Substitutions in a nanobody modelled against translation initiation factor 1A

The target was translation initiation factor 1A from a Candidatus Lokiarchaeota archaeon.

Target sequence: MPSRKSNKNSPHTTRRVRLPDRQDDEMFALVIEIYGGDRMLLKCEDGVTRIGIIRGKIRKRMWCRLGDIVLCIPWDWETKVKGKKEKALIVWRYTRTQVYWLENNGYLNEHLDLNNI

Starting nanobody, numbered sequentially along the chain: QVQLVESGGGSVQAGGSLRLSCAASGNTDSVELYGWFRQAPGKEREGVAALLTFADERYYADSVKGRFTVSLDNAKNTVYLQMNSLKPEDTALYYCAAVLRIRGSRLNRETLYDYWGQGTQVTVSA

The predicted pose of the binder on its target:
Amino acid sequence: MPSRKSNKNSPHTTRRVRLPDRQDDEMFALVIEIYGGDRMLLKCEDGVTRIGIIRGKIRKRMWCRLGDIVLCIPWDWETKVKGKKEKALIVWRYTRTQVYWLENNGYLNEHLDLNNI
Amino acid sequence: QVQLVESGGGSVQAGGSLRLSCAASGNTDSVELYGWFRQAPGKEREGVAALLTFADERYYADSVKGRFTVSLDNAKNTVYLQMNSLKPEDTALYYCAAVLRIRGSRLNRETLYDYWGQGTQVTVSA
């Protein structure tokens, strides 16, 4: 048997919830509509609504549903153009347990709640 | 880990066409974005076009929309830039560039791109 000691602090707790890398412009977003074809509508934590596109390398592992919280990187070719909806790359999806942890630790703002849409 | 070699540059009269090629080798399966940039004498290098490898998304600078088309041949690992209706102001050194992992918000910014070709010259005479 392994000689590892039991760790009293985390038998059922979420170990490390990924946070946005702000240096890479990562931000939280809420899935508010599913378009299909790996595309969906996101309400981002900056209040902007964007079309989310799932990163190709993680597409097989990601199943997004309405109301999910994701991490995204907003992108555009150049400076924002009036009337053009921005896009974002979806790079992570949170489990329900991880969302609960984020909520309890004050990471999710008012834009990330379906009741406020 | 990605090597990029441009070809297809040359001289052409205004109104003409050229097709640039960018042969990619190495860890090409990991590339998320290919871009074309250009630099005219005395100017900063600017983004011209870009293409996502995992979605049907292509981007163009306003100055080339409707005239230039970016495409990818996955079987040959080659990115193309079809340039039609060329103008003297299109004269520049054209660079192919690649991003393994998109990490920023502007796809036309040089600092997003990890790998660069040596460039191919395009000269458009009046």

All structures and outcomes described here came from computational prediction of the binding interface, and none was measured.

In the first step, A55W+I102D was predicted to leave the binder far less able to bind the target. In CDR2, A55 had grazed target R39 and I53, while in CDR3, I102 had packed on target L89 and hydrogen-bonded through its backbone to target R55. The variant could not be placed reliably. A bulky indole or a charge beside L89 could each have been responsible.

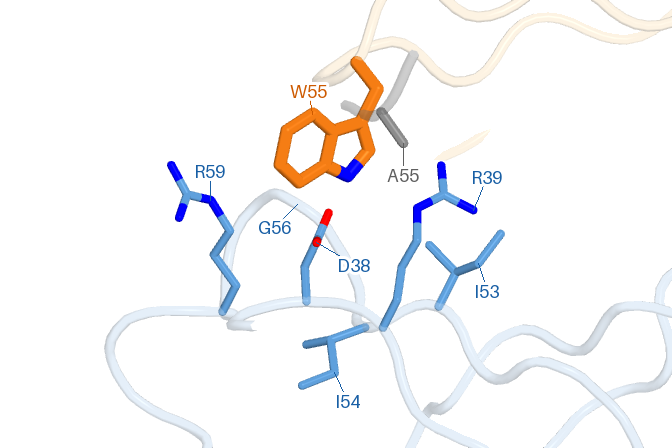
A55W near target R39 and I53, with the old side chain gray, the new one orange and target residues blue. Throughout, dashed lines are the polar contacts of just the one model drawn; a bond that most other predictions lack is treated as absent in the text.

E32M, in CDR1, gave a weaker predicted binder than the current lead, still the starting design. Methionine rested against target R55 as glutamate had, but could not form its salt bridge. New CDR3 contacts with target D24 and W75 apparently did not compensate, suggesting that the negative charge mattered.

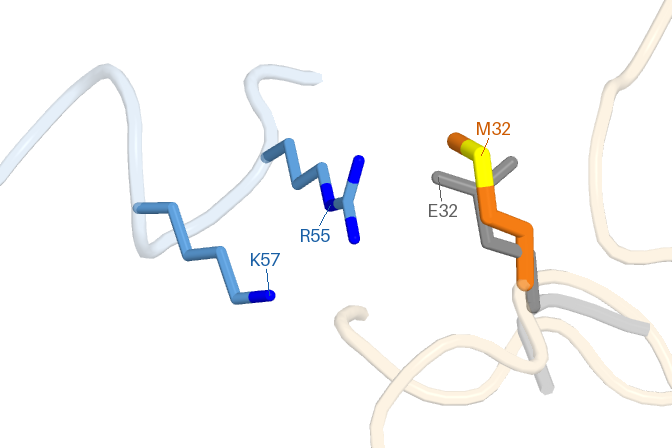
E32M with target R55 and K57.

With S105T, in CDR3, predicted affinity was maintained, and the lead stood. Threonine lost the hydrogen bond to target D25 but kept the packing there, added packing on target P74 and preserved the backbone pairing with target D76. The bond to D25 therefore seemed dispensable.

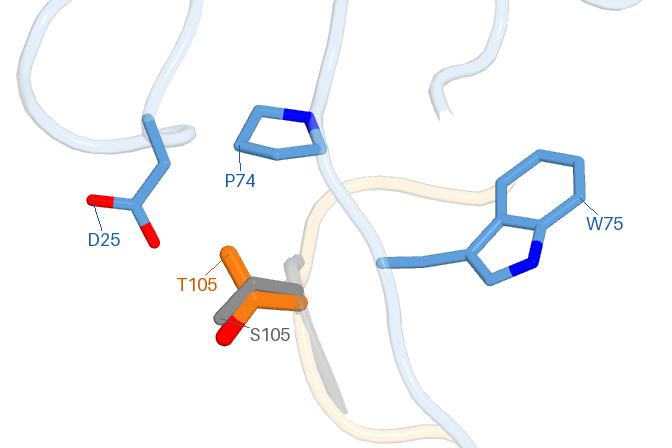
S105T with target D25, P74 and W75.

For A55P+G104K, binding was expected to fall sharply. P55 packed on target D38 and I53, while K104 in CDR3, like the glycine before it, made only glancing contacts around target D24 and I73. Binder F54 lost its packing on target R55 and L89, and binder E57 its packing on target K87. Proline may have distorted CDR2, although lysine could have contributed.

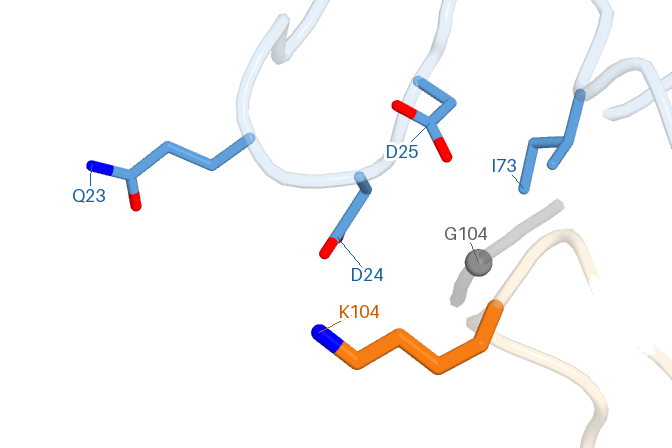
G104K with target Q23, D24, D25 and I73.

With E57W+I102E, the binder was predicted to bind far less avidly. E57, in CDR2, had packed on target I53 and formed salt bridges with target R39 and K87, which tryptophan could not reproduce. Glutamate at 102 replaced a hydrophobic partner of target L89 with a charge. No dependable complex emerged, and the effects could not be separated.

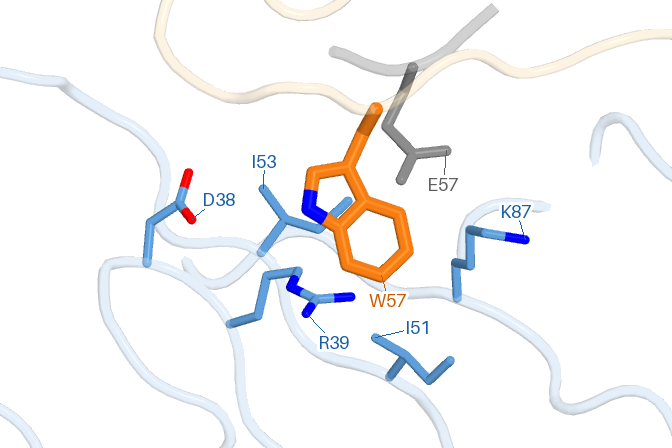
E57W with target R39, I53 and K87.

Against the current lead, R106L tied on predicted affinity and was not retained. This CDR3 arginine had only brushed target D76 and T79, whereas leucine packed on target D76 and E78. Binder S105 again lost its hydrogen bond to target D25. The arginine's charge seemed to contribute little in this design.

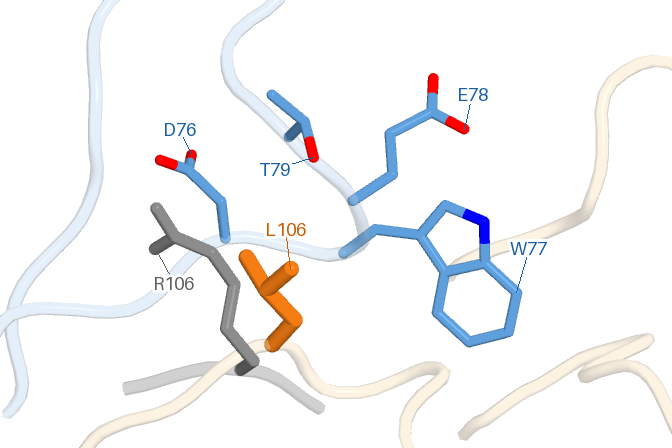
R106L with target D76, E78 and T79.

R106K+T111S, both in CDR3, was thought to leave the binder just as able to bind, so the lead was unchanged. Lysine packed on target D76, and neither residue at 111 made lasting contact. Binder I102 left target L89, and binder S105 lost its bonds to target D25 and D76. The contacts did not explain why these losses were tolerated.

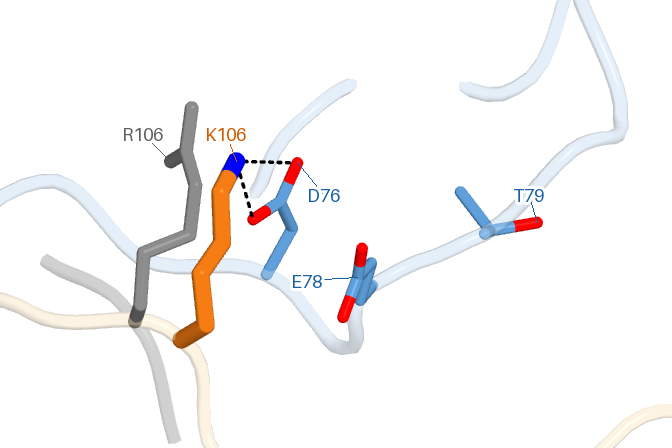
R106K with target D76, E78 and T79.

R103W+G104Y, also in CDR3, was modelled as a weaker binder than the current lead. R103 had packed on target D24, but tryptophan only skimmed it and target R55. Tyrosine lay marginally against target I73 alone. The rings added bulk without close packing, and the loop may also have missed the flexibility of glycine.

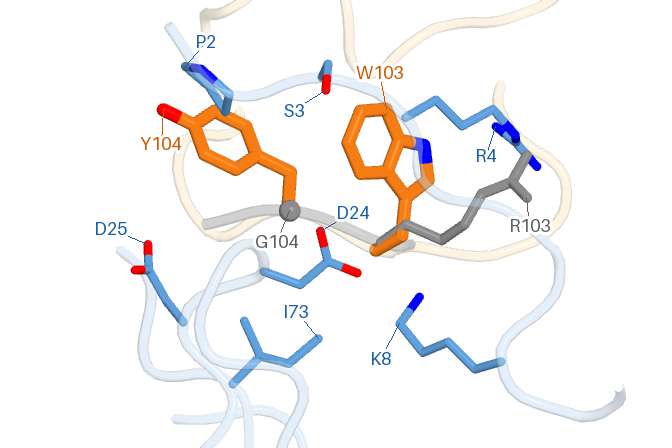
R103W+G104Y with target D24, D25 and I73, the old binder superimposed on the new pose.

Predicted affinity worsened with L52T+S105F. In CDR2, threonine kept leucine's packing on target W75, though with a more polar side chain. Phenylalanine at 105 made only loose contacts and lost both the hydrogen bond to target D25 and the backbone pairing with target D76. Its ring may have been too large, but a cost from T52 could not be excluded.

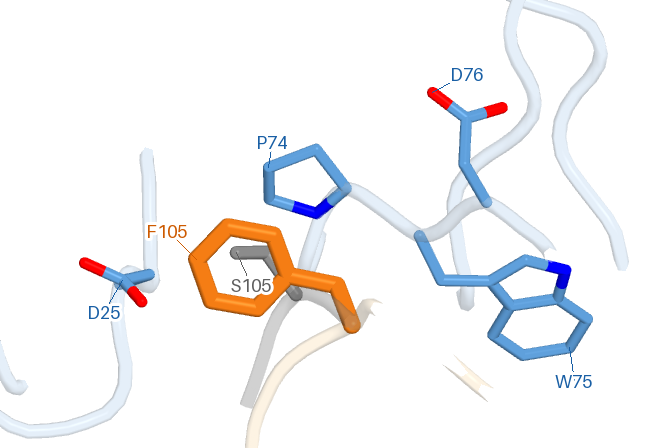
S105F with target D25, P74, W75 and D76.

For I102N, binding was expected to fall. Asparagine packed on target W75 but gave up isoleucine's contact with target L89 and its backbone hydrogen bond to target R55. This isolated substitution suggested that the nonpolar surface around W75 and L89 was poorly suited to a polar side chain.

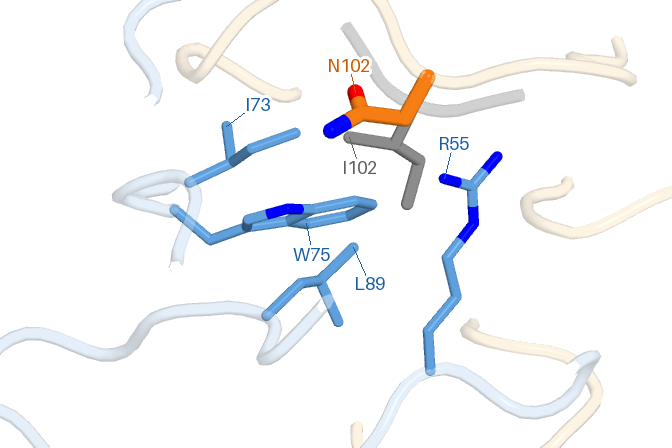
I102N with target R55, W75 and L89.

With L52V+I102F, the binder was predicted to bind more avidly, and the variant became the current lead. Valine preserved the packing on target W75, while phenylalanine spanned both W75 and target L89. Elsewhere, binder A55 settled onto target I53, and binder R106 formed a salt bridge with target E86. Fuller coverage of the hydrophobic patch was a plausible cause, although neither substitution was tested alone.

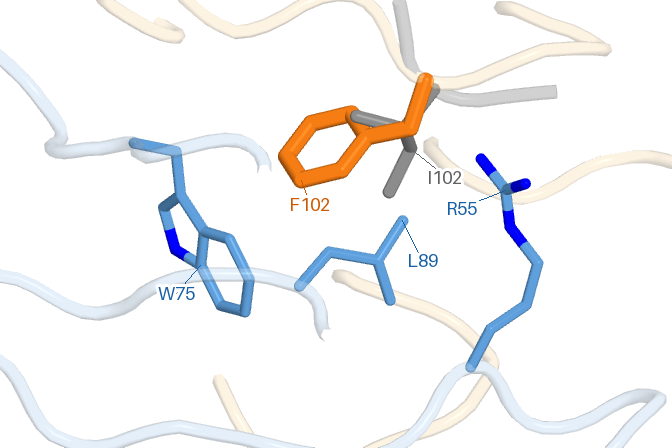
I102F with target R55, W75 and L89.

D29S+N108D tied with the new lead on predicted affinity and was set aside. Position 29, in CDR1, had no persistent contact in either form. In CDR3, aspartate kept asparagine's packing on target W77 but lost the backbone pairing with it and the contact with target E78. Binder R106 moved its salt bridge from target E86 to D76, and its new hydrogen bond to the W77 backbone perhaps offset the losses.

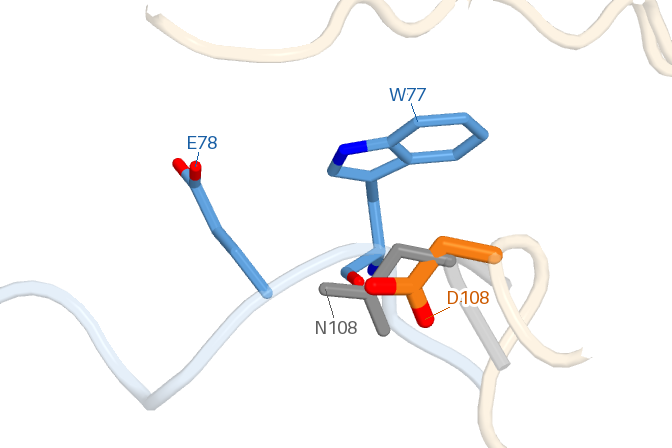
N108D with target W77 and E78.

R101E, in CDR3, was thought to leave the binder better able to bind, and it was carried forward. Arginine had placed a positive charge close to target R55. Glutamate made only light contact with target R55 and K57, so the benefit probably came from relieving repulsion in a basic region. Binder E32 also gained packing on target K57, and binder R103 a salt bridge with target D24.

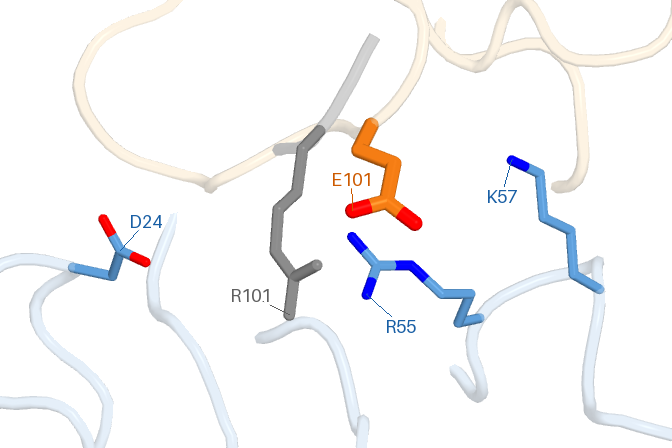
R101E with target D24, R55 and K57.

Y59L+G104D gave a weaker predicted binder than the current lead. Y59, in CDR2, had hydrogen-bonded to target W75 and packed on both W75 and W77, whereas leucine kept only the W77 contact. Aspartate at 104 brought a like charge near target D25, and binder L107 lost its hold on target W77. Either the missing tyrosine or the repulsion could have accounted for the decline.

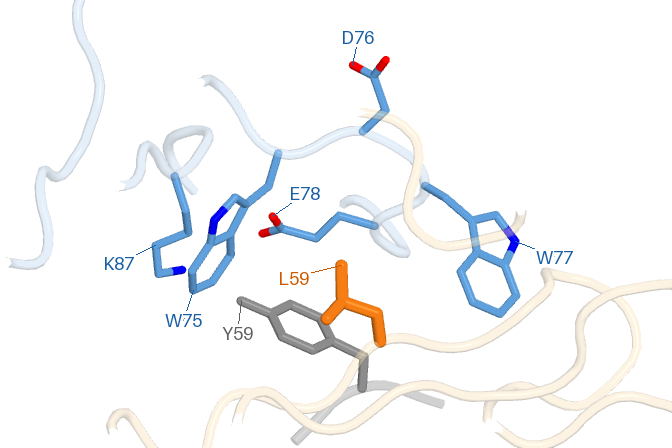
Y59L with target W75 and W77.

With D29S alone, predicted affinity was maintained, and the lead was kept. Neither side chain engaged the target steadily. Binder F54 gained packing on target I53, while binder R103 lost its packing and salt bridge with target D24, suggesting that this bridge was not essential.

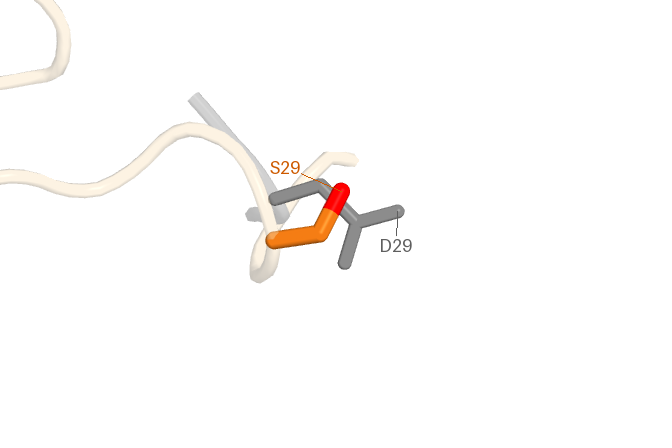
D29S, with no target residue near enough to be drawn.

For R103Y, binding was expected to fall. Tyrosine hydrogen-bonded to target R18 and E26 and packed on target D24, E26, I73 and V91. It gave up the salt bridge with D24, however, and binder F102 lost a backbone hydrogen bond to target R55. The ring may have displaced the loop, but the contacts alone did not explain the outcome.

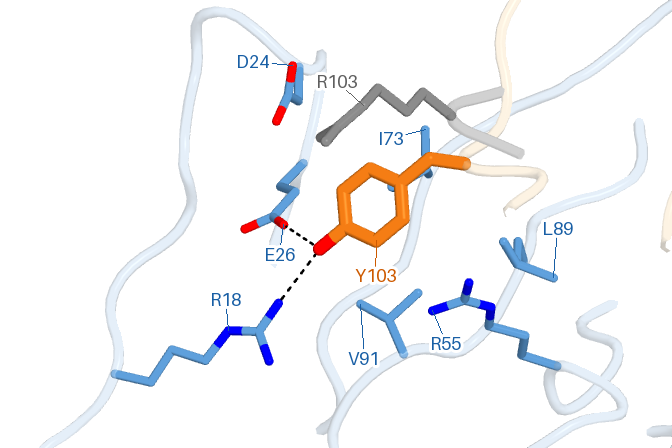
R103Y with target R18, D24, E26, I73 and V91.

With S105D+L112I, both in CDR3, the binder was predicted to bind more avidly, and the variant took the lead. Aspartate kept serine's backbone pairing with target P74 and D76, and position 112 had no stable contact before or after. Binder F102 lost its backbone bond to target R55, and binder R103 its packing on target D24. The contacts offered no explanation for the gain, and neither substitution could be credited separately.

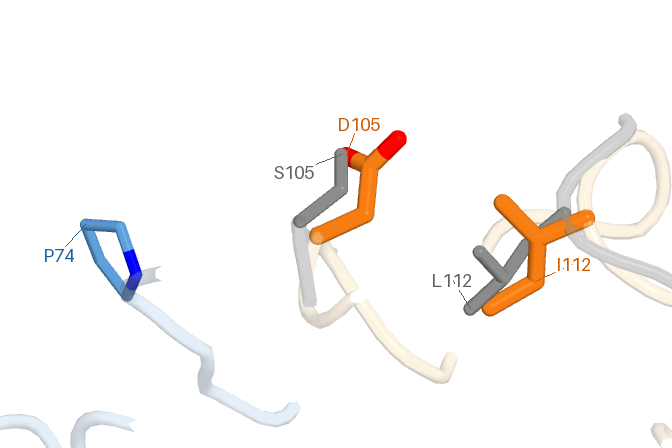
S105D+L112I with target P74.

The best design overall thus carried L52V+R101E+I102F+S105D+L112I. Its interface was confidently modelled, and it was predicted to bind far better than the starting nanobody.

Final sequence: QVQLVESGGGSVQAGGSLRLSCAASGNTDSVELYGWFRQAPGKEREGVAALVTFADERYYADSVKGRFTVSLDNAKNTVYLQMNSLKPEDTALYYCAAVLEFRGDRLNRETIYDYWGQGTQVTVSA

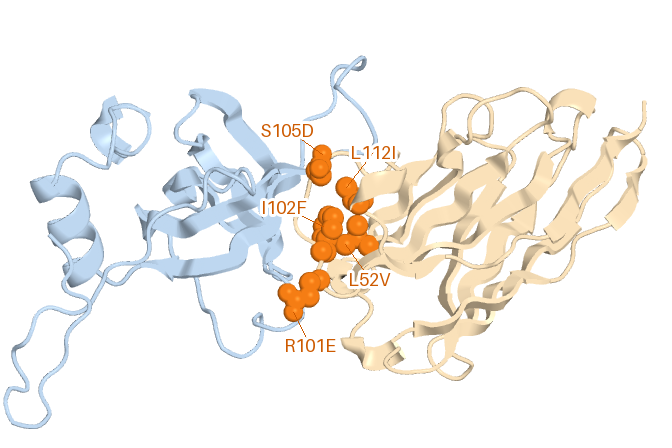
The final complex, with the target pale blue, the binder pale orange and side chains differing from the start as orange spheres.

Taken together, the predictions favored hydrophobic coverage of target W75, W77 and L89. Binder V52, F54, Y59, F102 and L107 supplied most of it, with position 102 best served by a large nonpolar side chain. They also favored acidic residues facing the target's basic ones: binder E32 against target R55, binder E57 between target R39 and K87, and binder E101 near target R55 and K57. Binder residues 105, 107 and 108 paired with the target backbone at P74, D76 and W77, and serine, threonine and aspartate were all accommodated at 105. Binder positions 29, 106 and 111 tolerated the changes tried.

The predictions disfavored a polar residue at binder position 102, loss of the negative charge at 32, a positive charge at 101 and an aromatic ring at 103. On weaker evidence, since these changes came only in pairs, they also argued against replacing binder A55, E57, Y59 or G104, or placing a bulky ring at 105.